The binder covers a patch of the MmcQ-like protein from Alistipes indistinctus that takes in the N-terminal helix, the edge of a strand and neighbouring loops, a mixture of charged and hydrophobic side chains.

Target: MDILELREYCLALPLAEETTPFDEMTLVYKVAGKMFLLTDMADFRWINVKCDPDRAVELRDRYAEVKEGYHMNKRHWNTVDMAGNLPEPLIREWILDSYRLVVNSLPRAKRETLLRLLEEDKT

Starting nanobody: QVQLQESGGGLVQPGGSLRLSCAASGFTSRILGERWYRQAPGEEREFVAFIIVRNGNTNYADSVKGRFTISRDNGKNTLYLQMNSLKPEDTAVYFCVALILRGKDSWGQGTQVTVSS

Residues are numbered sequentially along each chain, not by an antibody scheme. Every structure and outcome here is computed, and none is measured in a laboratory.

At the start, the nanobody's CDR3 and framework residues Y37 and W107 gather around target L4, with CDR3 also reaching R7 and E18. CDR2 lies over the target loops bearing E24, M25, M41 and A42. All mutations are in the binder.

## Position 99

Binder L99, in CDR3, packs against target L4 and R7. What does L99V do to recognition? Predicted recognition suffers greatly, and no reliable pose emerges. Valine is one carbon shorter and may not reach far enough to fill this space.

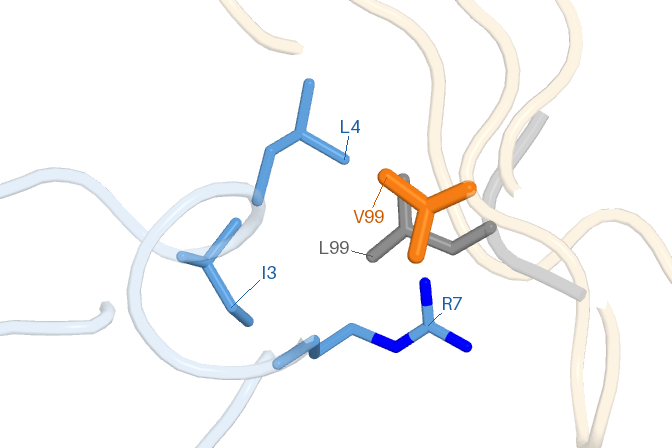
L99V beside target I3, L4 and R7, with the old side chain gray, the new one orange and target residues blue. Throughout, dashed lines are the polar contacts of just the one model drawn; the discussion ignores those that don't recur across predictions.

## Position 54

In CDR2, R54 rests against target E24. Is the R54K mutant going to bind worse? No, it is predicted to bind better, and becomes the best design so far. Lysine keeps a positive charge beside the glutamate and makes the same contact, so the contacts leave the gain unexplained.

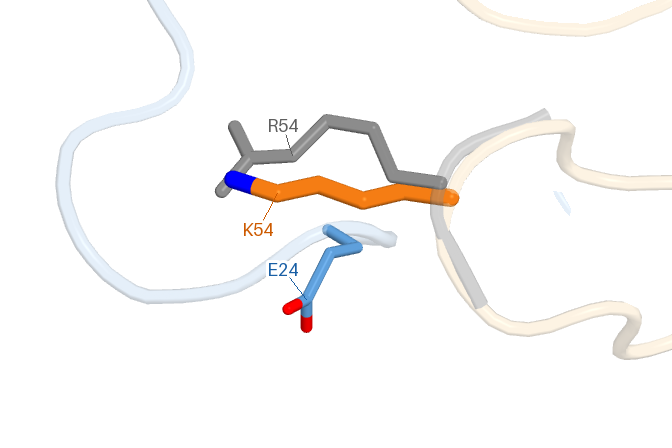
R54K beside target E24.

## Positions 52, 97, 100 and 105

Binder I52 touches target M25, M41 and A42, and V97 touches L4. Target R7 is held by the I100 backbone and a salt bridge from D105. How does I52Q/V97A/I100L/D105P compare with the best design so far? Predicted binding is far weaker, with no dependable placement. Lost hydrophobic packing, the missing charge or a proline constraining CDR3 could each contribute.

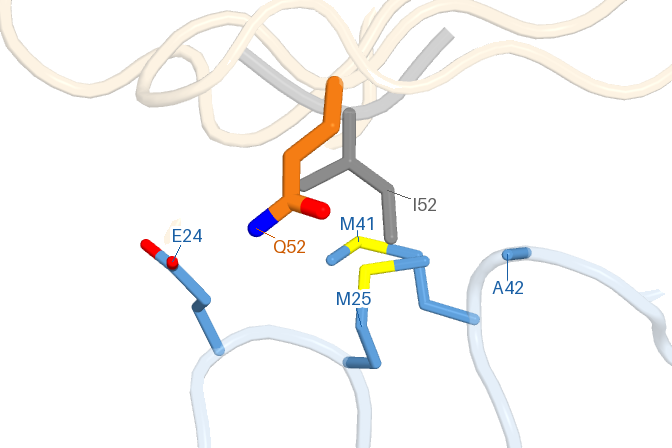
I52Q near target E24, M25, M41 and A42.

## Positions 50, 54 and 101

Binder F50 lies on target M41 and A42, K54 on E24, and L101 on E18. Does F50Y/K54I/L101M sacrifice binding strength? Yes, a great deal of predicted strength goes, and the pose is uncertain. The added hydroxyl may fit poorly, and isoleucine offers E24 no charge, but neither is tested alone.

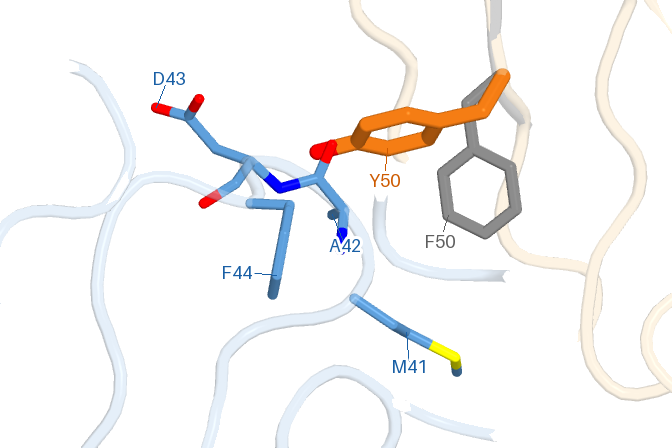
F50Y, overlaid on the earlier pose, near target M41 and A42.

## Positions 32, 35, 52 and 57

Binder L32 and I52 share target M41, R35 pairs with D2 and touches I3, and N57 grazes M25. How does L32Y/R35Y/I52Y/N57L affect recognition? In the model, it suffers badly. Y32 hydrogen-bonds to target E18, Y35 bonds to the M41 backbone, and binder R45 picks up D2. However, binder Y37 loses its bond to D2, L99 leaves L4 and L101 leaves E18. Three new rings may push the existing contacts apart.

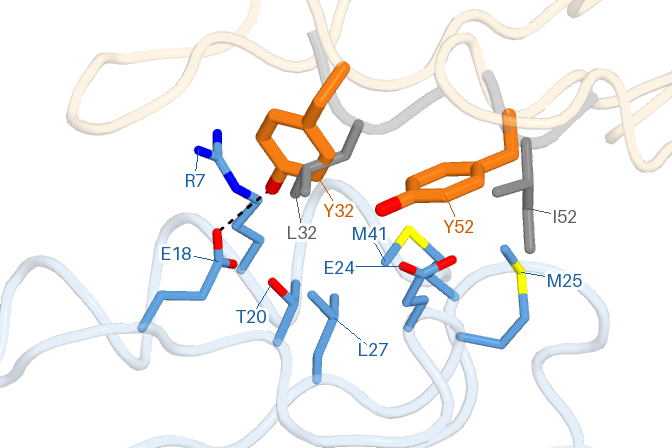
I52Y and L32Y near target E18, M25 and M41.

## Positions 50, 59 and 105

Binder F50 covers target M41 and A42, N59 hydrogen-bonds to the A42 backbone, and D105 pairs with R7. Will F50W/N59Q/D105L bind worse? Yes, far worse by prediction, with no convincing pose. Two larger side chains may crowd A42, while leucine cannot form a salt bridge.

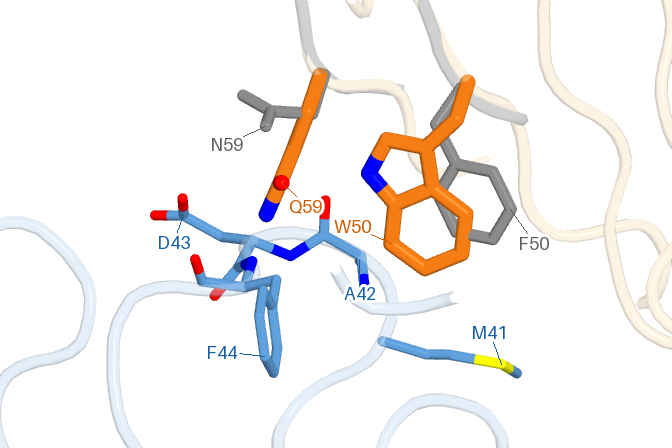
F50W and N59Q, overlaid on the earlier pose, near target M41, A42 and D43.

## Positions 35, 55, 97 and 99

Binder R35 pairs with target D2, N55 brushes E24 and M25, and V97 and L99 both touch L4. Where does R35K/N55S/V97A/L99N stand against the best design so far? It is expected to bind much more weakly, and cannot be placed reliably. Shrinking one partner of L4 and making another polar plausibly weakens that hydrophobic cluster.

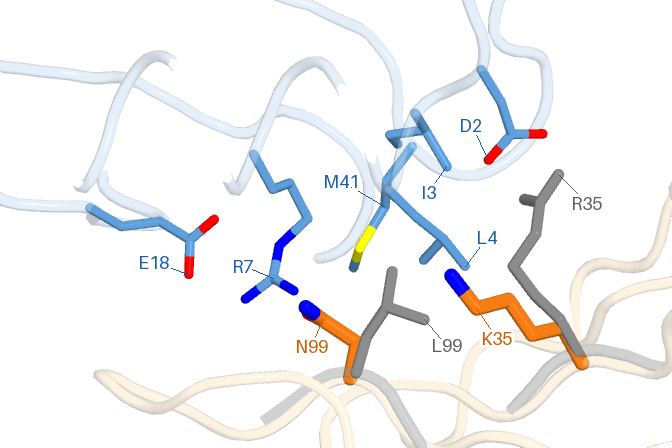
L99N and R35K, overlaid on the earlier pose, near target D2, L4 and R7.

## Positions 54, 99, 100 and 104

Binder K54 touches target E24, L99 touches L4 and R7, the I100 backbone bonds to R7, and K104 has no steady partner. Does K54R/L99M/I100L/K104S cost strength? Yes, predicted strength falls. R54 forms a salt bridge with E24 and M99 also reaches M41, but binder R35 loses its bridge to D2, and L101 and R102 stop packing on E18. The gains apparently do not cover the losses.

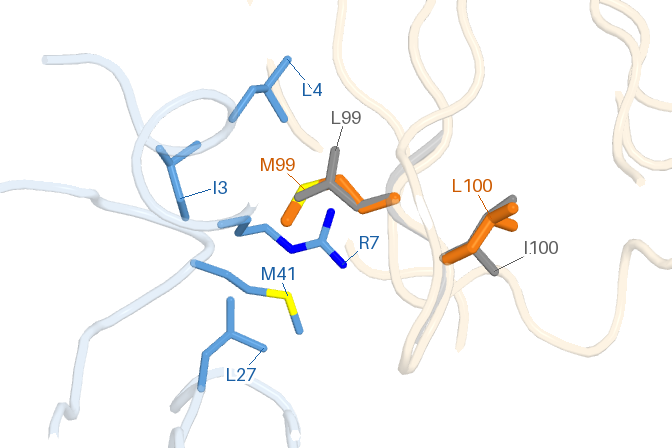
L99M and I100L near target L4, R7 and M41.

## Positions 32, 50, 55 and 102

Binder L32 and F50 meet target M41, N55 skims E24 and M25, and R102 lies against E18, bonding to it through the backbone. What happens to recognition with L32I/F50I/N55L/R102K? Computed recognition drops steeply, leaving no trustworthy pose. Reshaping two partners of M41 may spoil the fit, though the four mutations cannot be separated.

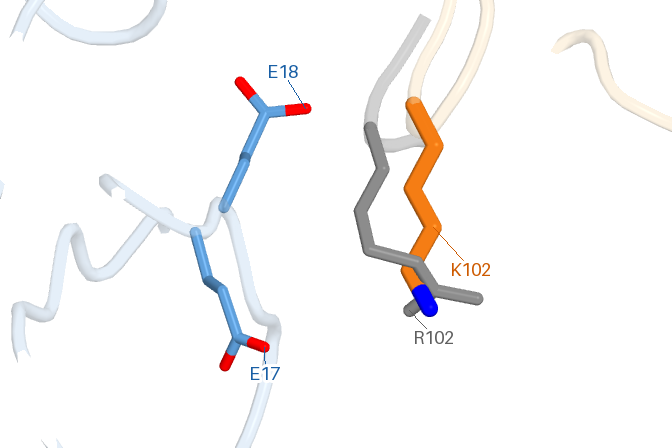
R102K beside target E17 and E18.

## Position 100

Binder I100 hydrogen-bonds to target R7 through its backbone. Is I100V going to bind worse? No, predicted binding is about equal, and the best design so far stands. Valine keeps the bond, which does not use the side chain and presumably explains the tolerance.

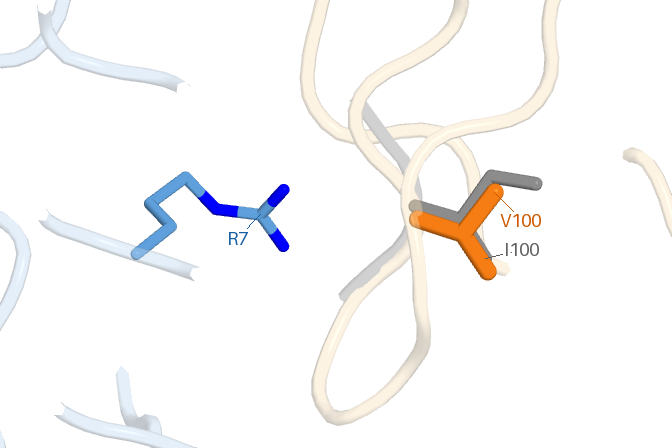
I100V beside target R7.

## Positions 57, 103 and 105

Binder N57 just reaches target M25, while the G103 backbone and D105 side chain both hold R7. How does N57F/G103E/D105M compare? It is modelled as binding more weakly. F57 packs on M25 and E103 keeps the backbone bond, but M105 trades the salt bridge for contact with L4. Extra hydrophobic contact may be poor compensation for a polar partner to R7.

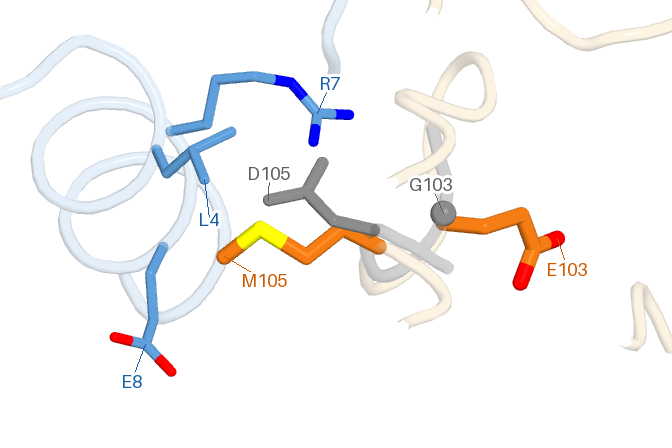
D105M and G103E near target L4, R7 and E8.

## Positions 50, 99, 101 and 103

Binder F50 touches target M41 and A42, L99 touches L4 and R7, L101 touches E18, and the G103 backbone bonds to R7. Does F50D/L99R/L101F/G103R give up strength? Yes, the predicted loss is large, and no pose is dependable. Charges replace two hydrophobic contacts, and the new arginines may repel R7.

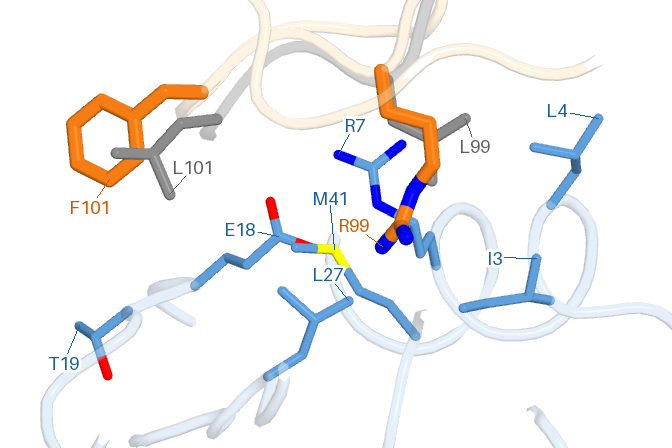
L101F and L99R, overlaid on the earlier pose, near target L4, R7 and E18.

## Positions 52, 100 and 102

Binder I52 contacts target M25, M41 and A42, while the I100 and R102 backbones bond to R7 and E18 respectively. What effect does I52L/I100V/R102N have? Predicted recognition improves, and all three mutations are carried forward. N102 keeps the old contacts and adds a hydrogen bond to the E18 backbone. L52 settles on E24 and M41, and binder G103 loses its bond to R7. Since I100V alone changed little, the added bond or the repacking at 52 is the likelier cause.

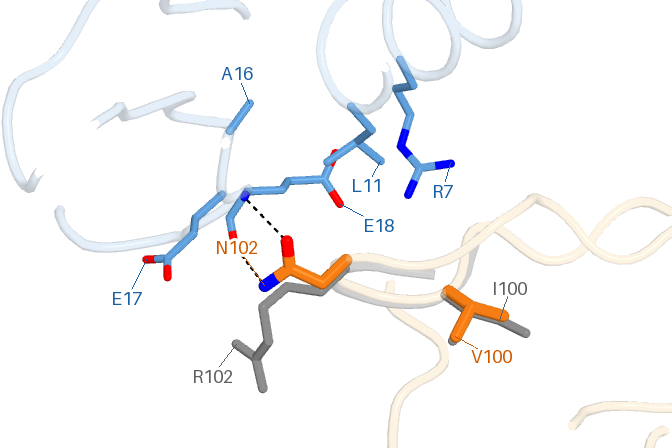
R102N and I100V near target R7, E17 and E18.

## Positions 52, 99 and 105

Binder L52 now touches target E24 and M41, L99 touches L4 and R7, and D105 pairs with R7. Will L52K/L99M/D105Y bind worse? Yes, it is expected to be far worse. K52 exchanges M41 for M25, M99 touches only M41, and Y105 moves to L4. Binder R35 also leaves D2 for the M41 backbone. Losing two salt bridges and the usual packing at 99 probably outweighs the new contacts.

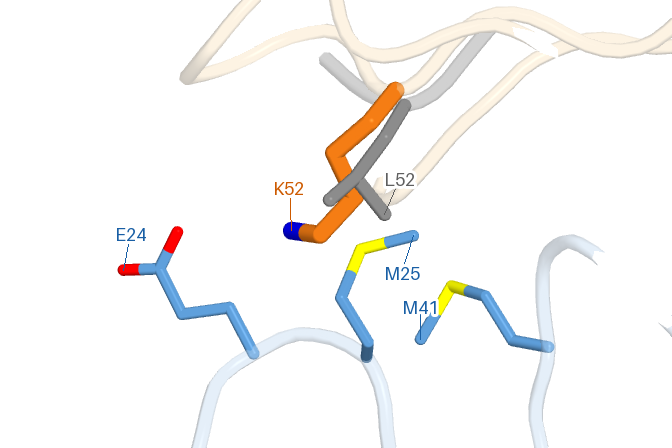
L52K near target E24, M25 and M41.

## Position 99 again

Binder L99 still sits against target L4 and R7. How does L99I compare with the best design so far? Predicted binding is about the same, so leucine stays. Isoleucine keeps both contacts and adds M41, and binder G103 regains its bond to R7. Isoleucine branches as valine does, which suggests that valine's trouble was its smaller size.

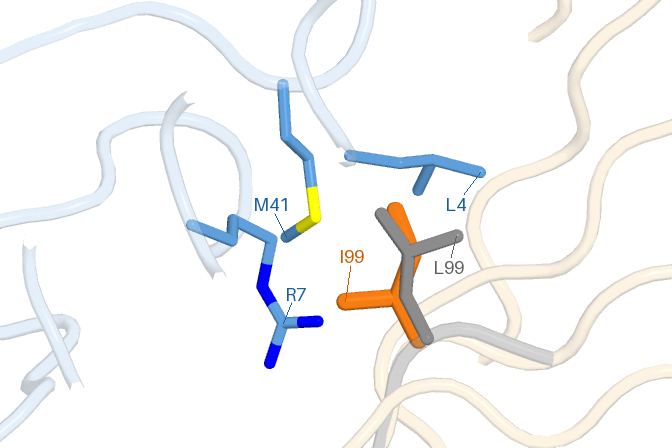
L99I near target L4, R7 and M41.

## Positions 54, 59 and 101

Binder K54 meets target E24, N59 bonds to the A42 backbone, and L101 lies on E18. Does K54Y/N59W/L101K sacrifice strength? Yes, predicted strength falls sharply, and the placement is unresolved. Tryptophan is probably too bulky to mimic the asparagine's bond, though the other mutations may share the blame.

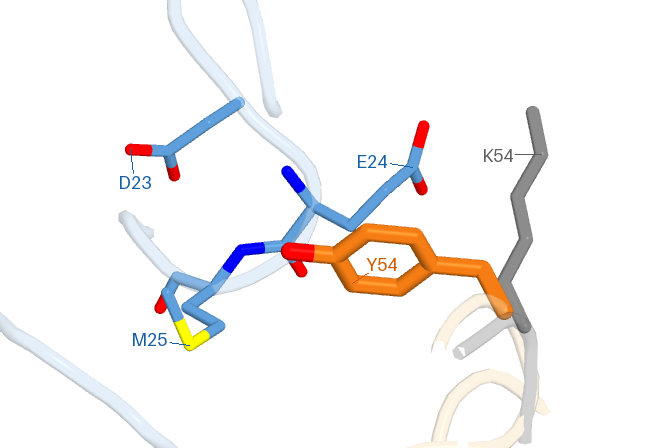
K54Y, overlaid on the earlier pose, near target D23, E24 and M25.

## Positions 99, 100 and 102

Binder L99 touches target L4 and R7, the V100 backbone bonds to R7, and N102 bonds twice to E18. How does recognition respond to L99M/V100R/N102R? It suffers greatly in the prediction. R100 keeps the backbone bond, but R102 lacks asparagine's extra one. M99 extends to M41, and binder R35 again leaves D2. That bridge breaks in every mutant carrying methionine at 99, hinting that it disturbs its neighbours, although it is never tested alone.

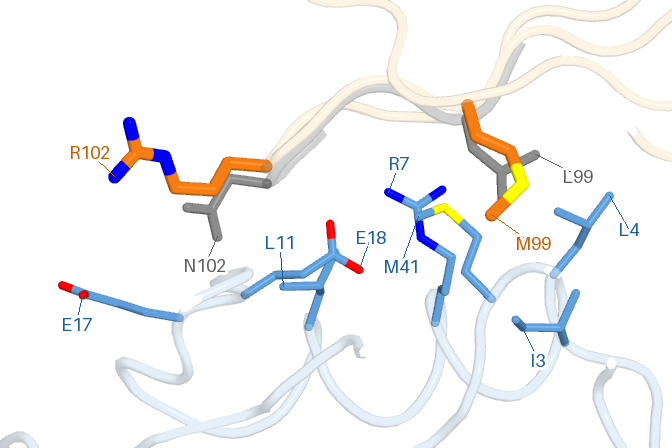
N102R and L99M near target L4, R7, E18 and M41.

## Positions 30, 57, 100 and 105

Binder R30 has no steady partner, N57 grazes target M25, and the V100 backbone and D105 side chain hold R7. Is R30S/N57T/V100I/D105S going to bind worse? No, it is predicted to bind better, and all four mutations are kept. T57 packs on M25, S105 hydrogen-bonds to R7, and binder G103 recovers its bond to R7. A small polar partner seems sufficient for this arginine, though no single mutation can take the credit.

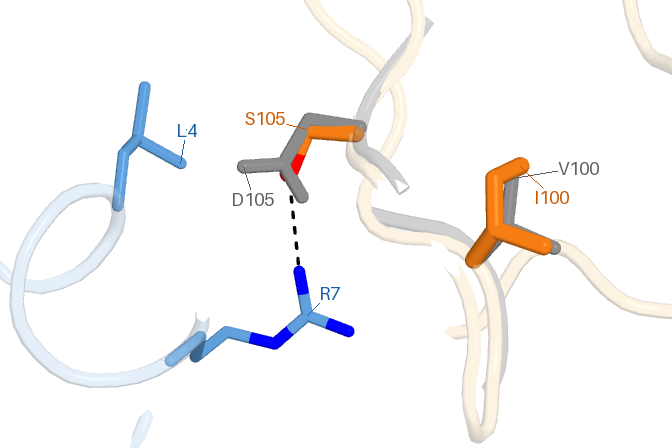
D105S and V100I near target L4 and R7.

## What the target wants

The best design overall is R30S/I52L/R54K/N57T/R102N/D105S, predicted to bind far better than the start, with a confidently modelled interface.

Final nanobody: QVQLQESGGGLVQPGGSLRLSCAASGFTSSILGERWYRQAPGEEREFVAFILVKNGTTNYADSVKGRFTISRDNGKNTLYLQMNSLKPEDTAVYFCVALILNGKSSWGQGTQVTVSS

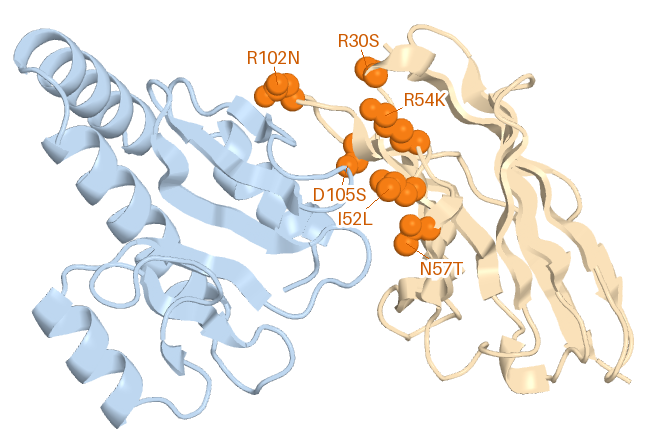
The final complex, with the target pale blue, the binder pale orange and side chains that differ from the start as orange spheres.

The predictions favor a hydrophobic cluster around target L4, made of binder Y37, V97, W107 and leucine or isoleucine at 99. Beside it, binder R35 and Y37 hold target D2. Target R7 takes backbone bonds from binder 100 and 103 and a polar side chain at 105, where serine or aspartate serves. Isoleucine and valine both suit 100. At target E18, the favored design has L101 for packing and N102 for hydrogen bonds.

Over the target loops, the predictions favor binder L32, F50 and L52 on M41, lysine at 54 beside E24, threonine at 57 on M25, and N59 bonded to the A42 backbone.

They argue most directly against valine at 99. More tentatively, because these mutations come in groups, avoid methionine or polar residues at 99, replacing F50 or N59, hydrophobic residues at 105, and several new aromatic rings at once. Added contacts tend not to pay when they displace those at target D2, L4, R7 and E18.